# Designing a minibinder against an alphaproteobacterial DNA methyltransferase

The binder covers a largely hydrophobic patch on this DNA methyltransferase, where the enzyme's N-terminal residues lie near the edge of a β-sheet and a short stretch bearing a glutamate. Binding effects and structures here are computed, with no laboratory measurements behind them.

Target sequence: MFGFDIIHADPPWGFDNWSEKGEDRNPNQHYDTMPWDQIAALPVGELASGNCALFLWAIDPLLDRAFDVMRAWGFRYVTVAFTWAKLNPSGEGYAMGTGYYTRANPEICLLGVTGKMPRMDAGVRQLVVEPRREHSRKPDRIADDIVRLFGDRPRIELFARTARPGWAAWGNQVDKFEGASS

Starting binder, 67 residues: DEEAERIFRRKVEPSVRKFESAGYEVDIRVLRARELPDGSVDAVFDLTVRENGETVFSQRRRLRVRR

This is the structural model for those sequences.
């Protein structure tokens, strides 16, 4: 009933439910997060047409679970579509994140497919070098790069907080009915 | 048109049930449904999905489904 050819998802990954029991921790924002197995249980595969590309953002500590989520949603992993190397907000220097081992920086977006999704543009680059922004917001160019890669197809953004022209949205605060819009 | 709407609703029912089983409320208002020469159904409908009474998706959709 949805028939989307492109799904772009930035789930609110729940990193560590166990750390809330008082172990030494790196402070972070756990509210509004969802454990990976609850993310996997969402019926995202029902949004897809018979030929669909999934762009799934992952976090490093749960990268192995991101593959499980992708499979549960009905997509086979193909490659890493994007690697976002984060600059400081000033644009000068690379951001230095937290970490129990190395200090984090890049965020990765996995590509999964169901059916066949031929490439429309051979020039879309994997490496994205952009400043980090508030609320872990991904670079806006990613949405444009996805359309370059696969063309002007029916597309949806999951866990969306605002509308993006040309994209359907699934997320909180989507309360406006657009039935009469041209 | 009335038979075309019934065909459309039958074809989308499995997807509706999956969303309902996941705790969503699904509302489909069919605006137009017609059978095409090849026997498929072309439907225009308003699709609203809610989670705990809050709208999480709302869009006018058009799909062709096979009989």
């Amino acid at each position: 009933m949805f028939g989307f050819d492109i799904i772009h998802a930035d789930p609110p990954w729940g990193f560590d439910n166990w750390s809330e029991k008082g172990e030494d921790r790196n402070p972070n924002q756990h509210y509004d997060t969802m454990p990976w197995d609850q993310i996997a249980a969402l019926p995202v595969g029902e949004l897809a047409s018979g030929n669909c590309a999934l762009f799934l953002w992952a976090i490093d500590p749960l990268l192995d679970r991101a593959f499980d989520v992708m499979r549960a949603w009905g997509f086979r992993y193909v490659t890493v579509a994007f690697t976002w190397a984060k600059l400081n907000p000033s644009g000068e220097g690379y951001a230095m994140g937290t970490g129990y081992y190395t200090r984090a920086n890049p965020e990765i977006c996995l590509l999964g497919v169901t059916g066949k999704m031929p490439r429309m543009d051979a020039g879309v680059r994997q490496l994205v070098v952009e400043p980090r922004r508030e609320h872990s917001r991904k670079p806006d160019r990613i949405a444009d790069d996805i359309v370059r890669l696969f063309g002007d197809r029916p597309r949806i953004e999951l866990f969306a907080r605002t509308a993006r022209p040309g994209w359907a949205a699934w997320g909180n605060q989507v309360d406006k009915f657009e039935g009469a819009s041209s | 048109d009335e038979e075309a709407e019934r065909i459309f609703r039958r074809k989308v029912e499995p997807s509706v049930r999956k969303f309902e089983s996941a705790g969503y409320e699904v509302d489909i208002r069919v605006l137009r449904a017609r059978e095409l020469p090849d026997g498929s159904v072309d439907a225009v409908f308003d699709l609203t999905v809610r989670e705990n009474g809050e709208t999480v998706f709302s869009q006018r959709r058009r799909l062709r489904v096979r009989r």

The binder has a helix and three strands. Its helix covers target M1, F2, P43 and E46, with binder F19 also reaching target L47 and W170. Its third strand runs past target F4, I156, W170 and G171. Each trial alters the working design, the best-ranked sequence up to that point, and is compared with it. Substitutions always refer to the binder.

## Trial 1: V16M

Binder V16, in the helix, rests against target M1. With methionine there, the design ranks about the same. M16 makes no lasting contact, while binder V12 and F45 pick up target F2, perhaps compensating. The substitution is not kept.

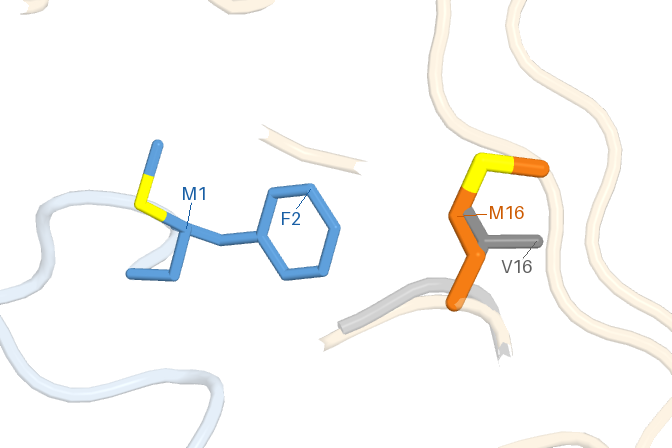
V16M near target M1 and F2, with the old side chain gray, the new one orange and target residues blue. In every panel, a dashed line is a polar contact in that particular model; the description keeps to bonds found in a majority of the models.

## Trial 2: R60L

Binder R60, on the third strand, has no persistent target contact. Predicted binding is essentially unchanged. Leucine stays clear of the target too, which probably explains the indifference, and R60 remains.

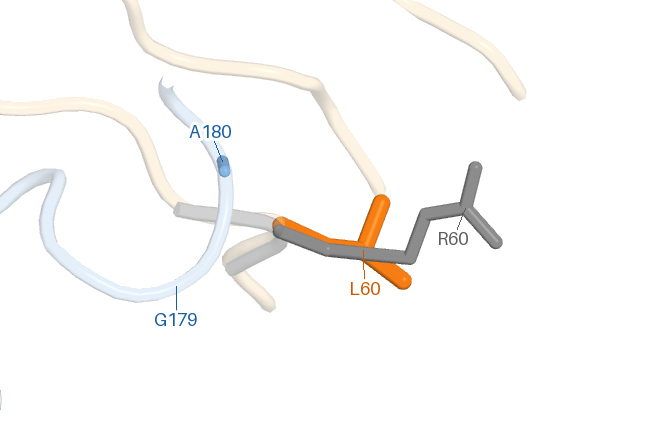
R60L with target G179 and A180.

## Trial 3: L47Q, T55L, R61F

Binder L47, on the second strand, meets target M1 and F2, and binder T55 skims the region around target G171. Binder R61 lies against target F4 and hydrogen-bonds to the F2 backbone. The variant ranks far worse and cannot be placed reliably. Putting polar glutamine against hydrophobic residues, or removing arginine's hydrogen bond, could each be responsible.

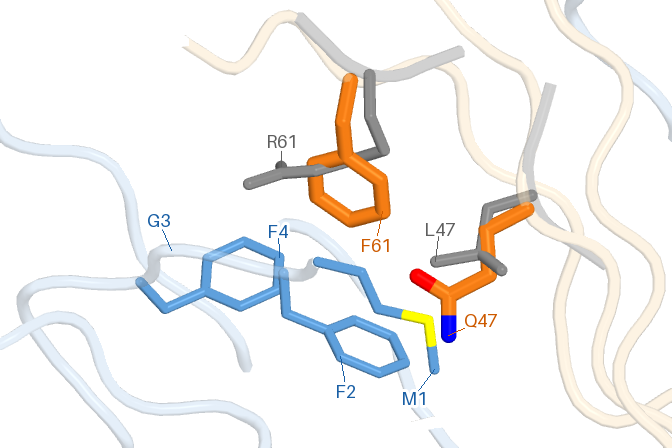
R61F and L47Q laid onto the earlier pose, beside target M1 through F4.

## Trial 4: Y24V

From a binder loop, Y24 touches target L42, P43 and W170. Valine is predicted to weaken binding greatly, and no dependable pose emerges. It is probably too short to span the surface that the aromatic ring covers.

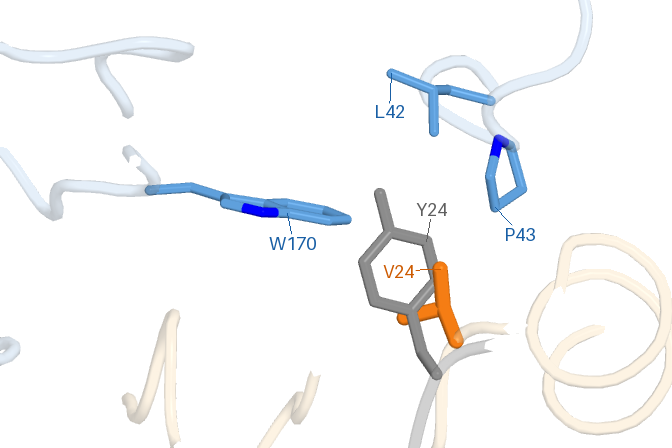
Y24V with target L42, P43 and W170.

## Trial 5: Y24F, D46F, V49E, V56I

Binder Y24 changes again, along with D46, which lies off the interface. Binder V49 and V56 both touch target W170, and V56 forms a backbone hydrogen bond with target G171. This is expected to be a much weaker binder, and its placement is uncertain. Burying glutamate's charge against tryptophan is a plausible cost, though no substitution is isolated.

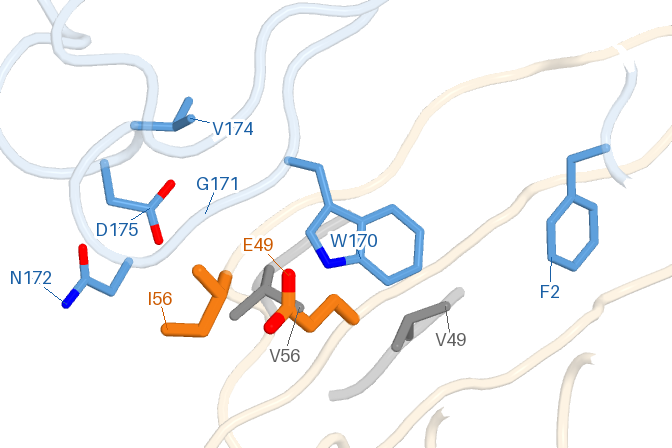
V56I and V49E near target W170 and G171.

## Trial 6: K18I, D46Q, F57L, R61E

Binder K18 forms a salt bridge with target E46, while binder D46 makes no lasting contact. Binder F57 nestles among target F2, F4, I156 and W170, and R61 bonds to the target backbone. Together the substitutions are predicted to diminish binding sharply, leaving no trustworthy pose. Isoleucine cannot form the salt bridge, and glutamate cannot donate arginine's hydrogen bond, so either loss might matter.

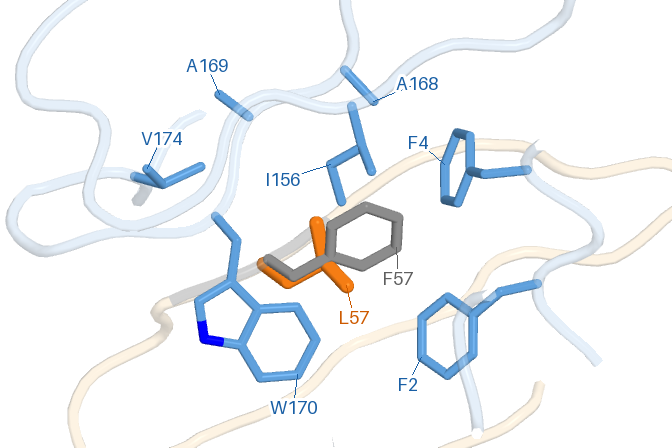
F57L laid onto the earlier pose, among target F2, F4, I156 and W170.

## Trial 7: Q59E

Binder Q59, on the third strand, only grazes target F4 and A168. Glutamate is predicted to boost binding, and this becomes the working design. E59 settles against target A168, binder R61 adds a hydrogen bond to the target G3 backbone, and binder V12 and F45 reach target F2. Glutamate may help position the nearby arginine, but the contacts do not establish why the charge helps.

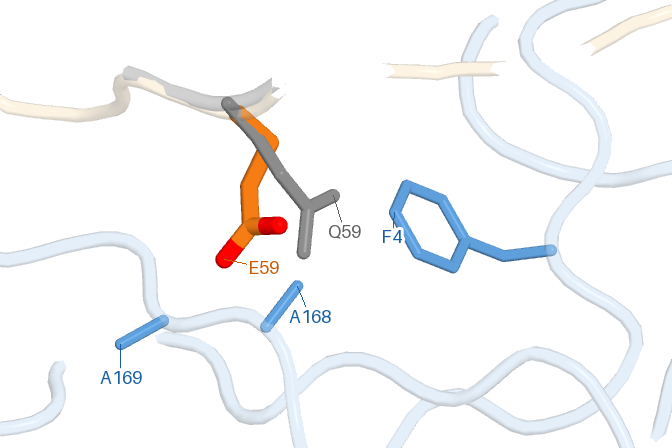
Q59E beside target F4, A168 and A169.

## Trial 8: S15A, L47I, F57Q

Binder S15 hydrogen-bonds to target E46 and touches M1 and F2. Binder L47 meets target F2, and F57 meets target F4, I156 and W170. The result ranks far worse. The modelled binder shifts to another site, where its Q57 hydrogen-bonds to target T33 and the F15 backbone. Losing the serine hydroxyl and a large hydrophobic side chain may leave the original site poorly matched.

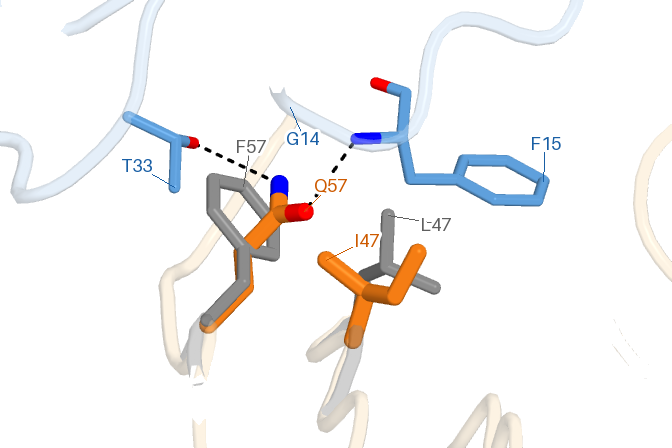
F57Q and L47I near target G14, F15 and T33, with the old binder laid onto the new pose.

## Trial 9: K18R, E54F, V56I, E59L

Binder K18 pairs with target E46, binder E54 brushes target N172, binder V56 meets target W170 and G171, and binder E59 touches target A168. The combination is predicted to weaken binding considerably.

R18 preserves the salt bridge, and F54 makes no lasting contact. I56 loses the backbone bond to target G171, and L59 moves to target F4. Binder V49 lets go of target W170, and F57 of target F4 and I156. The third strand appears to seat less well.

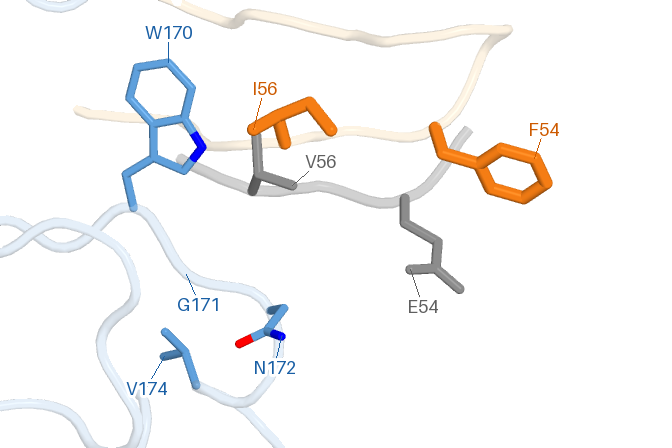
V56I and E54F near target W170, G171 and N172.

## Trial 10: K18G, T48V, F57Y, E59D

Binder K18 supplies the salt bridge, T48 lies off the interface, F57 occupies the hollow by target I156, and E59 touches target A168. A much weaker binder is expected, with no reliable placement. Glycine removes the charge and may loosen the helix, while tyrosine brings a hydroxyl into hydrophobic surroundings.

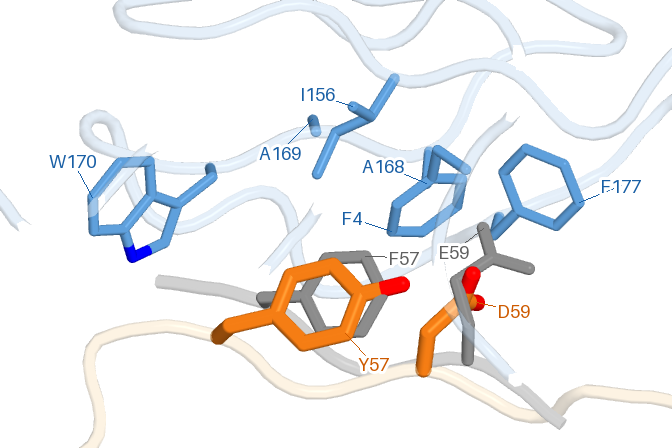
F57Y and E59D near target F4, I156, A168 and W170.

## Trial 11: V12L, K18R, R60L

Binder V12, in the helix, contacts target M1 and F2. It changes together with the salt-bridging K18 and the uninvolved R60. The design ranks far worse, and its pose is unresolved. R60L alone was neutral and R18 kept the bridge in trial 9, so crowding by L12 is a candidate, although arginine is not cleared.

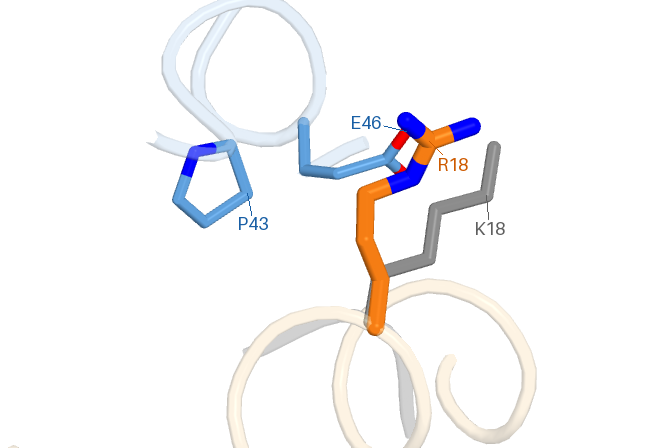
K18R laid onto the earlier pose, beside target P43 and E46.

## Trial 12: F45T, S58N, R61F

Binder F45 touches target F2, binder S58 grazes target E178, and binder R61 bonds to the target F2 and G3 backbone. These substitutions are predicted to diminish binding severely, and no convincing pose is found. Threonine offers less hydrophobic surface, and phenylalanine's ring cannot replace arginine's hydrogen bonds.

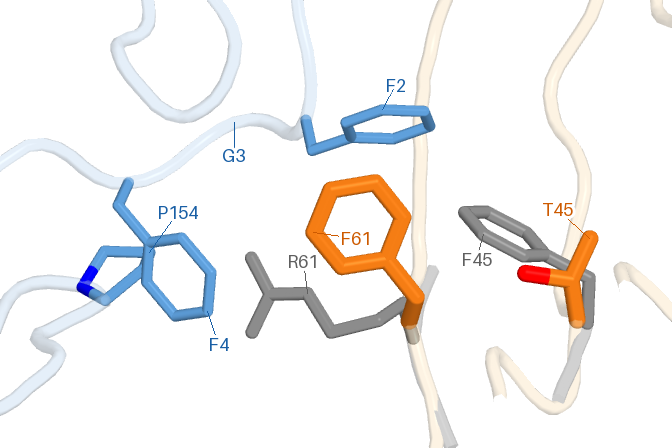
R61F and F45T laid onto the earlier pose, near target F2, G3 and F4.

## Trial 13: K11R

Binder K11, in the helix, only skims target M1. The ranking hardly moves. Arginine keeps the same charge and marginal contact, so there is probably little to gain, and the working design stands.

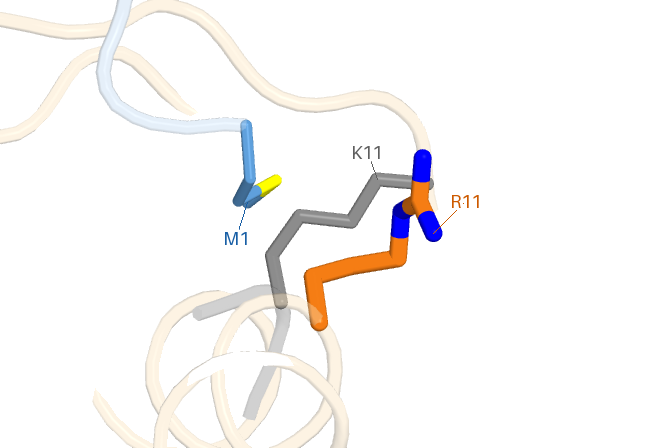
K11R beside target M1.

## Trial 14: L47M, F57L, R61Y

Binder L47 touches target F2, F57 sits by target I156 and W170, and R61 bonds to the target's N-terminal backbone. The variant is expected to be a far weaker binder and has no dependable pose. Every variant lacking a positive charge at binder position 61 has fared badly, though each carries other substitutions.

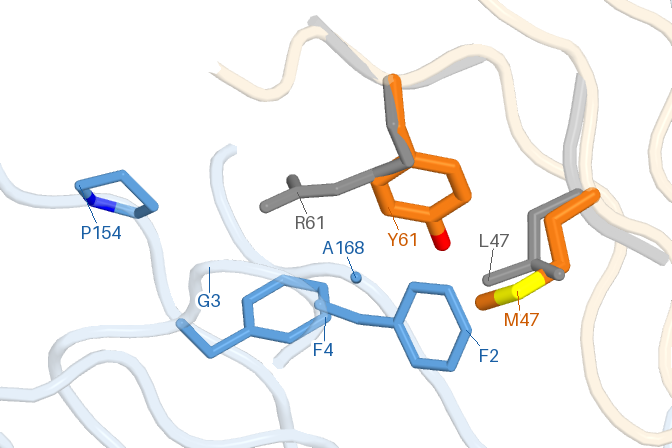
R61Y and L47M laid onto the earlier pose, near target F2, G3 and F4.

## Trial 15: V12E

Binder V12 lies against target M1 and F2. Glutamate is predicted to weaken binding. E12 hydrogen-bonds to the target M1 backbone but leaves F2. Binder S15 and F45 also lose target F2, although F57 gains it. The new bond apparently fails to repay the disturbed hydrophobic packing.

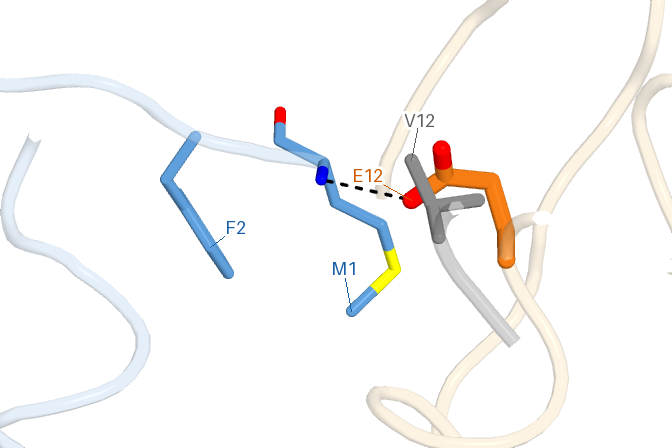
V12E with target M1 and F2.

## Trial 16: Y24F, R32S, R61K

Binder Y24 covers target L42, P43 and W170, binder R32 is away from the interface, and binder R61 meets target F2, G3 and F4. This variant ranks better and becomes the working design.

F24 preserves tyrosine's contacts, suggesting that the ring matters more than the hydroxyl. K61 still touches target F4 and bonds to the F2 backbone, but loses G3. S32 stays out of contact. These contacts do not explain the gain, and no single substitution can be credited.

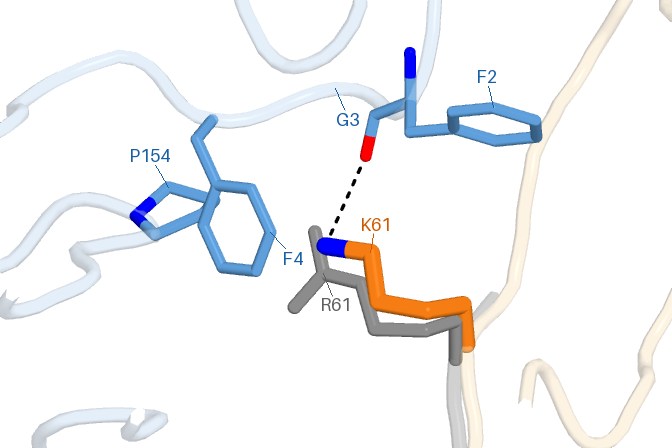
R61K near target F2, G3, F4 and P154.

## Trial 17: K11R, D42E, V49I, F57L

Binder K11 grazes target M1, and binder D42 makes no lasting contact. Binder V49 touches target W170, and F57 touches target F4, I156 and W170. The set is predicted to strengthen binding and is carried forward.

R11 and E42 remain peripheral. I49 keeps target W170, L57 keeps I156 and W170 but releases F4, and binder K61 bonds to the target G3 backbone. A larger residue at 49 beside a smaller one at 57 may fit the tryptophan better. F57L's presence in two poor variants therefore did not show that it was harmful.

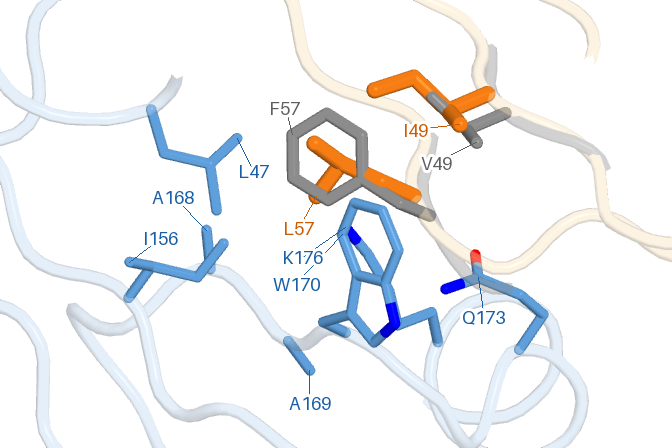
F57L and V49I around target I156 and W170.

## What this target wants from a binder

The best design carries K11R, Y24F, R32S, D42E, V49I, F57L, Q59E and R61K. It ranks far better than the start, with a confidently predicted interface.

Final sequence: DEEAERIFRRRVEPSVRKFESAGFEVDIRVLSARELPDGSVEAVFDLTIRENGETVLSERKRLRVRR

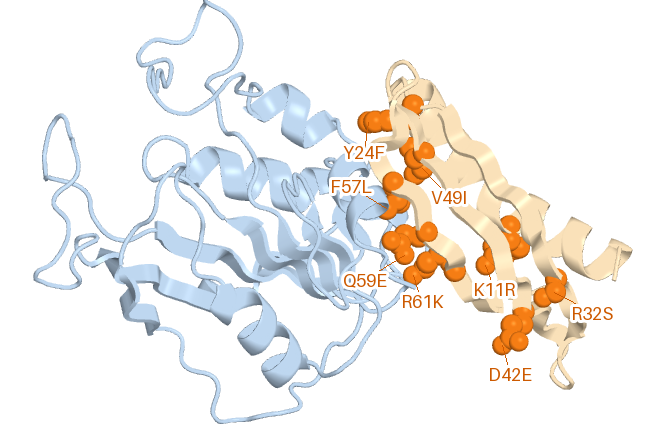
The whole final complex, with the target pale blue, the binder pale orange and side chains that differ from the start as orange spheres.

The predictions favor hydrophobic cover for target F2, supplied by binder V12, F19, I28, F45, L47 and L63. Target W170 suits similar cover from binder F19, I49, V56 and L57, plus an aromatic ring at position 24 that also spans target L42 and P43.

The favored designs keep polar contacts around this core. Binder S15 and K18 engage target E46, binder V56 bonds to the target G171 backbone, and a positive residue at 61 bonds to the target's N-terminal backbone. Glutamate is preferred over glutamine at binder position 59, beside target A168.

The clearest things to avoid, each tested alone, are valine at binder position 24 and glutamate at 12. More tentatively, the predictions disfavor polar side chains at 47, 49 and 57, isoleucine at 56, and aromatic or acidic residues at 61.